Q: An arginine on the target sits right beside a cluster of acidic residues from the antibody's light chain. The target is a proteinase inhibitor I42 chagasin domain-containing protein from the PVC group, and the binder is an Fv. How should I read changes to this pair?

Target sequence: MDQKFEGTPKAALRLEGRKVIRADVENNWGSRMQWKVSRDGKELATVGAGIEPAFEHADATPGKYEIVLQMFKYVSYAKDKDGKFTASLYVDISTPVTYTL

Starting design: VH: EVQLVQSGAEVKKPGASVKVSCKASGYTFTRYSIHWVRQAPGQGLEWIGGIYPRNGETKYRQKFQGRVTMTADTSTSTVYMELSSLRSEDTAVYYCARDYANGITRAILRALDVWGQGTLVTVSS VL: DVQVTQSPSSLSASVGDRVTITCRSSQSVDPDIPHNDLSWYLHKPGKAPQLLIYEISERASGVPDRFSGSGSGTDFTLTISSLQPEDFATYYCMQTDGGSATFGQGTKVEIK

Modelled complex:
Amino acid sequence: MDQKFEGTPKAALRLEGRKVIRADVENNWGSRMQWKVSRDGKELATVGAGIEPAFEHADATPGKYEIVLQMFKYVSYAKDKDGKFTASLYVDISTPVTYTL
Amino acid sequence: EVQLVQSGAEVKKPGASVKVSCKASGYTFTRYSIHWVRQAPGQGLEWIGGIYPRNGETKYRQKFQGRVTMTADTSTSTVYMELSSLRSEDTAVYYCARDYANGITRAILRALDVWGQGTLVTVSS
Amino acid sequence: DVQVTQSPSSLSASVGDRVTITCRSSQSVDPDIPHNDLSWYLHKPGKAPQLLIYEISERASGVPDRFSGSGSGTDFTLTISSLQPEDFATYYCMQTDGGSATFGQGTKVEIK
């Protein structure tokens, strides 16, 4: 069951208009990924990322958007009574990209 | 586009070996594991094993341990699966498929996003 | 070894029907971690299998939104909300564990 988390996962992001494109993930742990979307400094949503390298957030409300790719990191295999990991979180694996609407 | 192209159909006698190739293109070959899945006539899909081309690490379903060997040739972006001591129940279509999780520990398999066209292997006396 | 059981083994349905296929695993699935996932495949004779759903509920690229996956723990469901003529096929779930994979036995969806 033990798995080594070697290296630091990284993915470069670029914009095509409002569409965010990730490069291949370097040092990928293979954990689940998600896009974290913020507007004007406030977190709006996390959206599951997966096979597709492209992501476009549908909300067109005016503001300064910041999008970053994150990957799940568990610190231990300990789980609570509901089966959720008790020492884990999503960590940033990209620098954010920004656009203003 | 990502593609996996397999070698052609094979007819073998019981006790022989077969080696099926799977040539990858359209992506960085060493960053993704390749897995082999077969389907015998009238049966469901059966995972055989997989290989991580970056370091050649393999994992096999226990029932195939000792009869299957998977290798990768990074210079040609090709994976091979060799199955020895063939029996009639090994008659099947053999598929190679890519795991979508790239660049990672060899213990990881998430889902098979790109499949080869399949190779029919017939074992008959 | 992980055991994965699908039901039903086969079903007959008409175009436009809602179809539900279940998959039960002997081991709990948490797709956040790298060695623990549940996916669904469509397979037609003479063609390669096609990935439909991964991470329990995420549609693969180009998969119509009439296909949805759900479930947690050990119990999972593939739903086709309105069956189309191209959907008559055999469906498989697959669970991964520690770099190995186990398919369910398949569910054949036939035209009524």

A: Every structure and outcome here is a prediction, and nothing is measured. That arginine is R32. Target residues have no prefix, while binder residues carry H: or L: for the heavy or light chain, numbered sequentially along each. Every step is made on, and compared with, the best design so far, called the template.

Q: What does H:A101N + L:S61N do?

A: It leaves predicted binding about the same, so the template stays. H:A101, in CDR-H3, only grazes N28, and asparagine there only grazes N28 and G30. In CDR-L2, L:N61 still rests against E52 but lacks the serine's hydrogen bond to it.

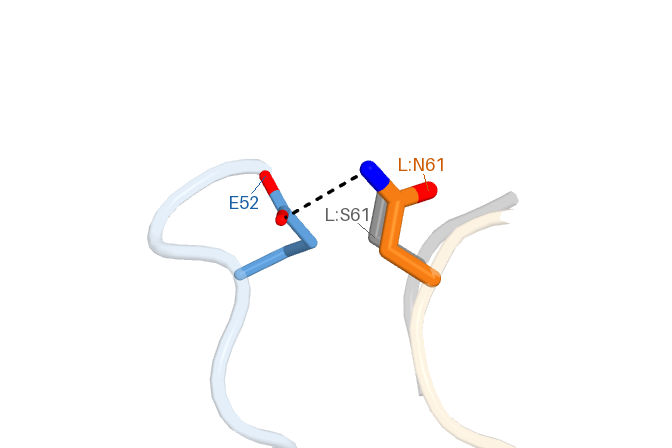
L:S61N is shown near E52, with the old side chain gray, the new one orange and target residues blue. Each close-up shows one of several predicted models, with close polar atoms joined by dashes; only those that persist from model to model count as bonds in the text.

Q: And L:A60V, next door?

A: This change is predicted to strengthen binding and enters the template. L:A60 has no stable target contact, whereas valine brushes I51, and L:S61 loses its hydrogen bond to E52. A little more hydrophobic surface beside an isoleucine may be useful, but so light a touch hardly explains the gain.

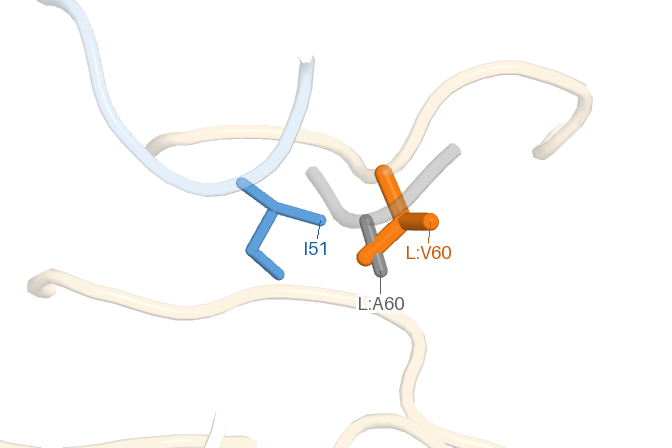
L:A60V is shown with target residue I51.

Q: How does H:N102E + L:D32Y fare?

A: It underperforms badly in silico and is dropped. In the template, H:N102 lies against D24 and hydrogen-bonds to the V25 backbone, while its own backbone bonds to N28. L:D32, in CDR-L1, holds R32 by a salt bridge and a backbone hydrogen bond, touches F72 and bonds to Y90. The variant has no reliable pose. Glutamate may be repelled by D24, or tyrosine may be too bulky, but this step cannot separate them.

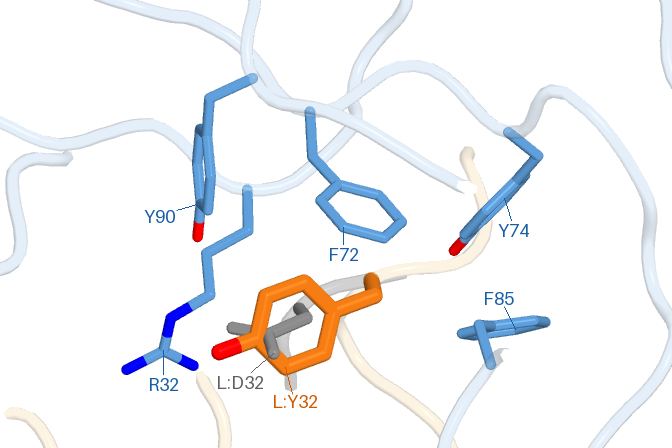
L:D32Y is shown with R32, F72, Y74, F85 and Y90.

Q: What about H:R106W?

A: It is expected to make little difference and is not kept. The arginine, in CDR-H3, leans on Q3. Tryptophan also reaches K4 and hydrogen-bonds to the W29 backbone. Elsewhere, L:D30 meets F85, but H:I104 comes off N28, so gains and losses may cancel.

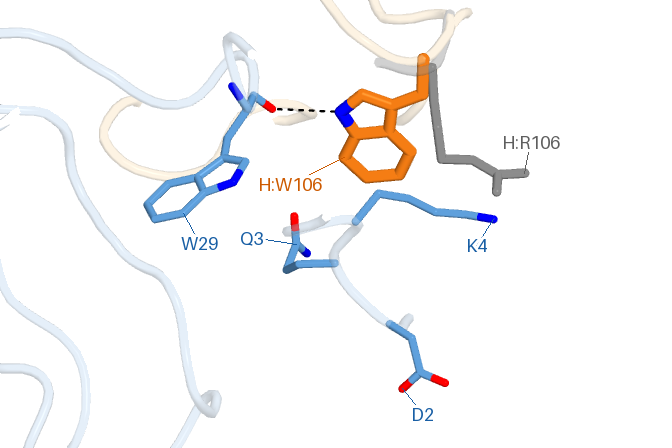
H:R106W is shown with D2, Q3, K4 and W29.

Q: What comes of H:R31H + L:P34V?

A: The pair performs about level with the template in silico, and neither change is kept. H:R31, in CDR-H1, contacts D24, bonds to the V25 backbone and forms a salt bridge with E26. Histidine engages only D24, through packing and a hydrogen bond, and H:Y32 gains a bond to D24 too, which may compensate. L:P34 lies against G30 and S31, while valine keeps only G30, and H:I108 loses its G30 contact.

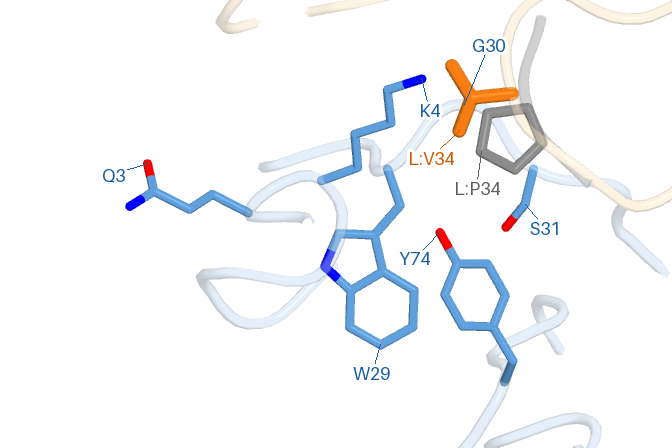
L:P34V is shown with Q3, K4, W29, G30, S31 and Y74.

Q: And L:D30E + L:D32N, both in CDR-L1?

A: Together they outperform the template in silico, and both are carried forward. L:D30 forms a salt bridge with K84, whereas the longer glutamate settles against F85. L:N32 gives up the salt bridge to R32 but keeps the backbone bond to it, the F72 contact and the hydrogen bond to Y90. This suggests that shape and hydrogen bonding matter more than charge at that position, though neither change can be credited alone.

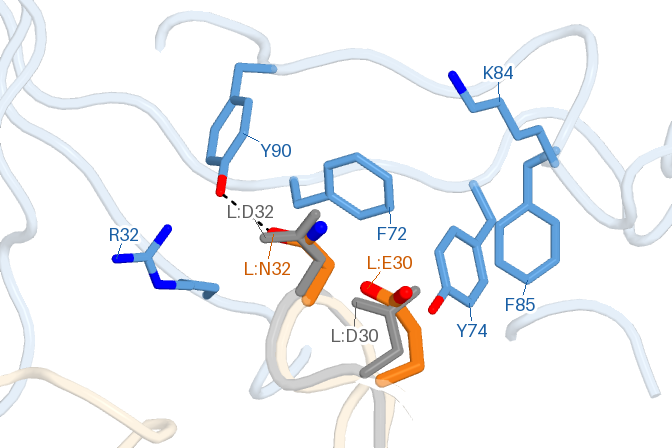
L:D30E + L:D32N is shown with R32, F72, Y74, K84, F85 and Y90.

Q: What happens with H:R110W + L:E58T?

A: Binding is predicted to weaken sharply, so the template stands. H:R110 hydrogen-bonds to the G30 backbone, and L:E58 forms a salt bridge with R32. The variant cannot be placed on the target with confidence. Threonine has neither glutamate's charge nor its reach, and rigid tryptophan may be a poor substitute for a flexible hydrogen-bond donor. Either could be responsible.

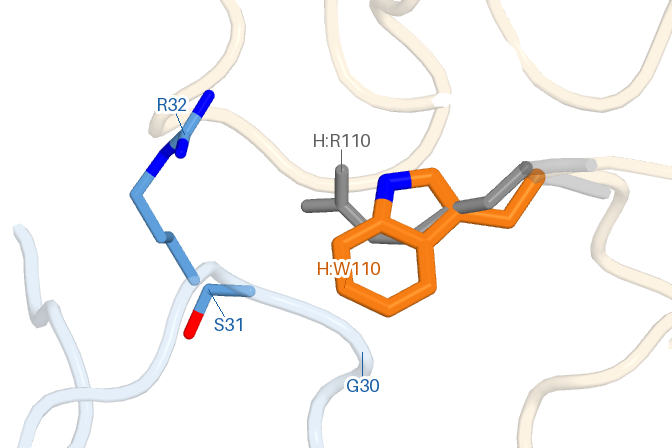
H:R110W is shown with G30, S31 and R32.

Q: How about H:I104Y + L:E55Q?

A: These changes are expected to hurt greatly and are set aside. H:I104 sits against N28, while L:E55 lies along R32 and pairs with its charge. No trustworthy pose emerges to show the new contacts. Neutralizing a partner of R32 may be costly, or tyrosine may crowd the N28 loop.

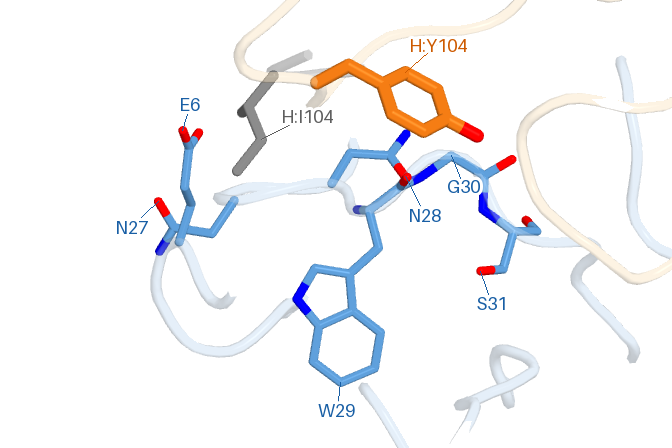
H:I104Y is shown with E6, N27, N28, W29, G30 and S31, with the variant laid onto the earlier design's pose.

Q: What does L:D97Y do?

A: It is expected to help and joins the template. Neither aspartate nor tyrosine at this CDR-L3 position makes a lasting target contact. Elsewhere, H:T105 gains a backbone-to-backbone hydrogen bond with N28. The tyrosine may act indirectly, by influencing how CDR-H3 sits, but its own contacts offer no explanation.

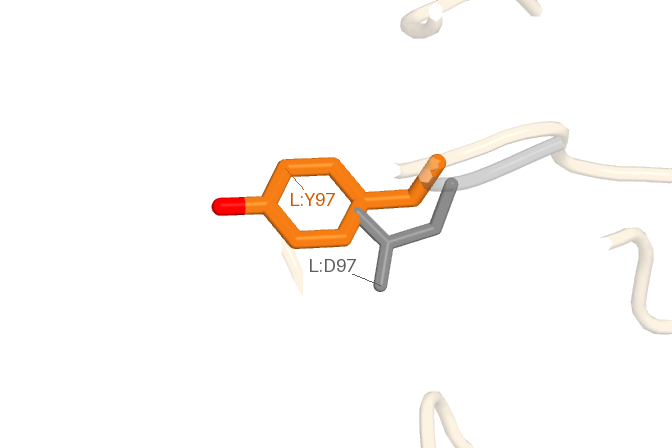
L:D97Y is shown, with no target residue close enough to draw.

Q: And H:Y100W, one aromatic for another?

A: It underperforms in silico by a wide margin, so tyrosine stays. H:Y100 rests on G50 and I51. Tryptophan contacts G30, M33 and I51 and bonds to the G30 backbone, while its own backbone bonds to N28. The pose shifts: H:Y32 meets D24, H:N102 rearranges its bonds around N27 and N28, and the bonds from H:G103 to N28 and from H:R31 to V25 disappear. The larger ring seems to win local contacts at the expense of the wider fit.

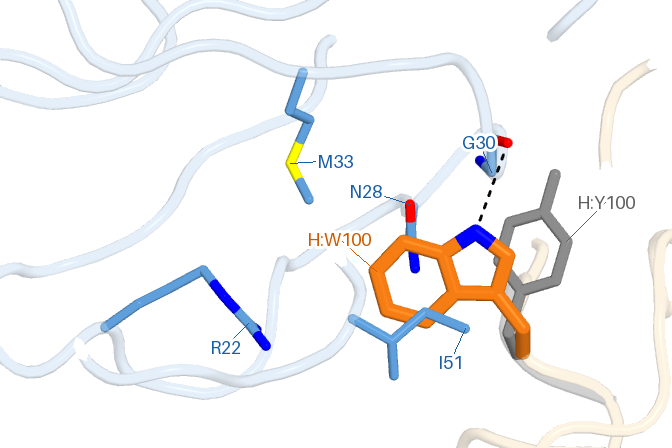
H:Y100W is shown with R22, N28, G30, M33 and I51, with the old binder laid onto the new pose.

Q: What is the effect of H:I108Q?

A: It is predicted to weaken binding greatly and is not kept. Isoleucine nestles against G30, while glutamine finds no stable partner. The pose moves, H:R31 loses its links to V25 and E26, and H:T105 leaves N27. A hydrophobic side chain against the glycine may help seat the heavy chain.

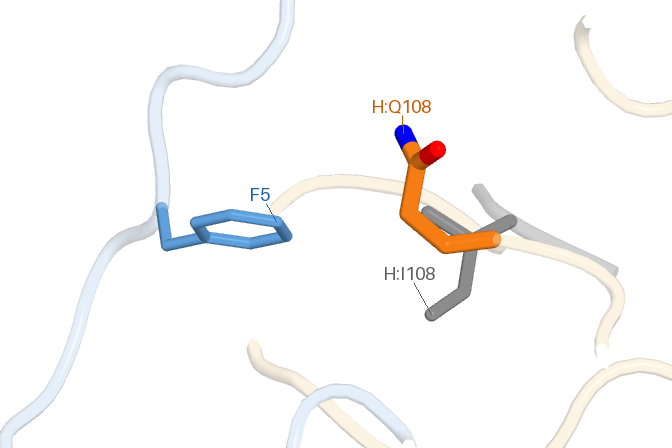
H:I108Q is shown with F5, with the old binder laid onto the new pose.

Q: Where does L:P34L + L:Y54L land?

A: The pair heavily underperforms the template in silico and is dropped. L:P34 covers G30 and S31, and the framework residue L:Y54 lies on G50 and I51, hydrogen-bonding to the I51 backbone. The variant's pose is too uncertain to read. Leucine offers neither tyrosine's ring and hydroxyl nor proline's backbone restraint, and either loss could matter.

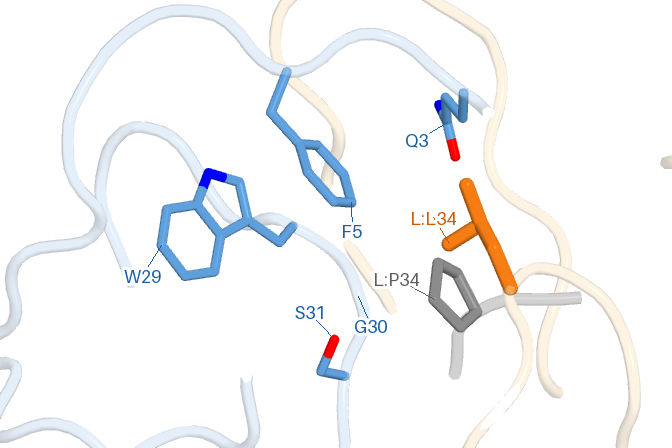
L:P34L is shown with Q3, F5, W29, G30 and S31.

Q: What about L:N32M?

A: It is expected to hurt considerably, so asparagine remains. Methionine keeps the backbone bond to R32 and the F72 contact, and also presses on R32, F85 and Y90. However, the hydrogen bond to Y90 goes, as does the backbone bond from H:T105 to N28. Aspartate and asparagine both bond to Y90, so this position appears to prefer a short polar side chain despite its aromatic surroundings.

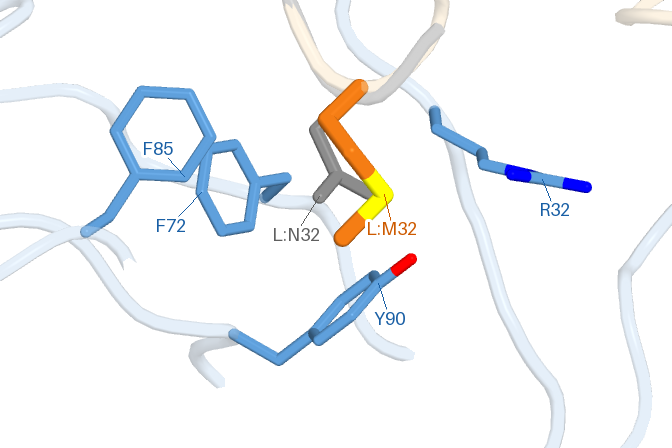
L:N32M is shown with R32, F72, F85 and Y90.

Q: And H:R31K?

A: Predicted binding weakens steeply, and the template keeps arginine. H:R31 forms salt bridges with D24 and E26 and bonds to the V25 backbone, whereas lysine scarcely reaches D24. H:T105 also loses its backbone bond to N28, and L:E30 leaves F85. Charge alone seems insufficient. Histidine, tolerated in an earlier pair, hydrogen-bonds to D24, so a firm polar contact with this loop may be what counts.

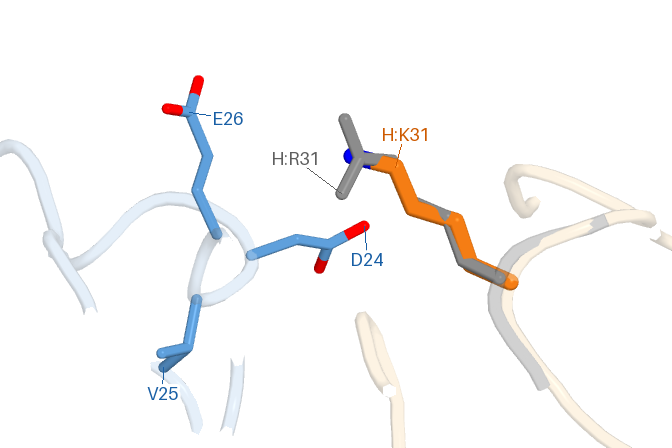
H:R31K is shown with D24, V25 and E26.

Q: How does H:Y100W + L:E55Y compare?

A: It underperforms severely in silico and is not adopted. Tryptophan again trades G50 for N28, G30 and M33 while keeping I51. L:Y55 touches S31 in place of the glutamate's packing and salt bridge with R32. The pose shifts, and H:N102 gains bonds to N27 and N28, but H:G103 and H:I104 lose their hold on N28, and H:R31 its bond to V25. Since H:Y100W is very unfavorable alone, the cost of L:E55Y is unclear.

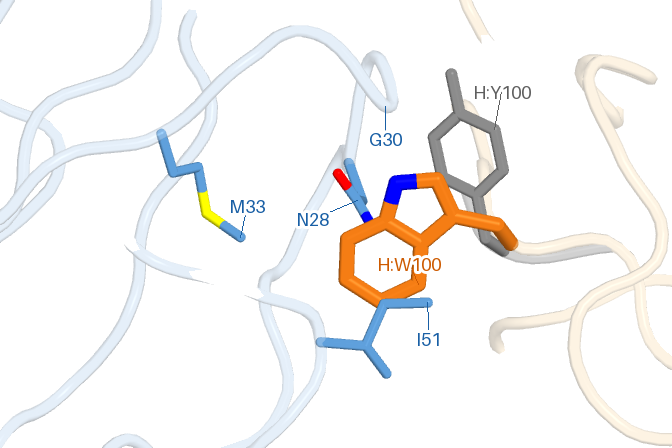
H:Y100W is shown with N28, G30, M33 and I51, with the old binder laid onto the new pose.

Q: Which design is best overall?

A: The one carrying L:D30E + L:D32N + L:A60V + L:D97Y. It far outperforms the start in silico, and its predicted interface is moderately confident.

Final design: VH: EVQLVQSGAEVKKPGASVKVSCKASGYTFTRYSIHWVRQAPGQGLEWIGGIYPRNGETKYRQKFQGRVTMTADTSTSTVYMELSSLRSEDTAVYYCARDYANGITRAILRALDVWGQGTLVTVSS VL: DVQVTQSPSSLSASVGDRVTITCRSSQSVEPNIPHNDLSWYLHKPGKAPQLLIYEISERVSGVPDRFSGSGSGTDFTLTISSLQPEDFATYYCMQTYGGSATFGQGTKVEIK

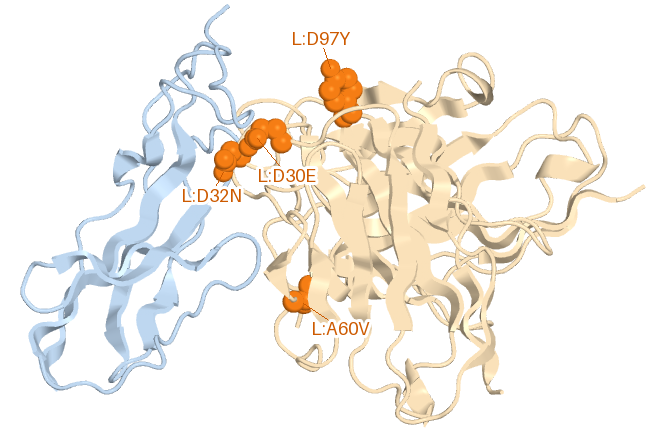
The whole final complex is shown with the target pale blue, the binder pale orange and side chains that differ from the start as orange spheres.

Q: So what does this target want from a binder?

A: On the heavy chain, the predictions favor a hydrogen-bonding partner such as H:R31 for the acidic D24 to E26 stretch, the tyrosine H:Y100 on G50 and I51, and the hydrophobic H:I108 against G30. H:N102, H:G103 and H:T105 hold N28 through their backbones, so the placement of CDR-H3 appears important.

On the light chain, they favor a short polar residue such as L:N32 bonding to Y90, accompanied by L:E30 near F85, with L:V60 at the rim and L:Y97 out of direct contact. They also support keeping the acidic L:E55 and L:E58 around R32, the aromatic L:Y54 on I51 and the donor H:R110 at G30, although that evidence comes only from paired changes.

The predictions argue against lysine for H:R31, tryptophan for H:Y100, glutamine for H:I108 and methionine for L:N32. More broadly, they disfavor extra packing that shifts the pose or sacrifices hydrogen bonds to V25, N28 and Y90.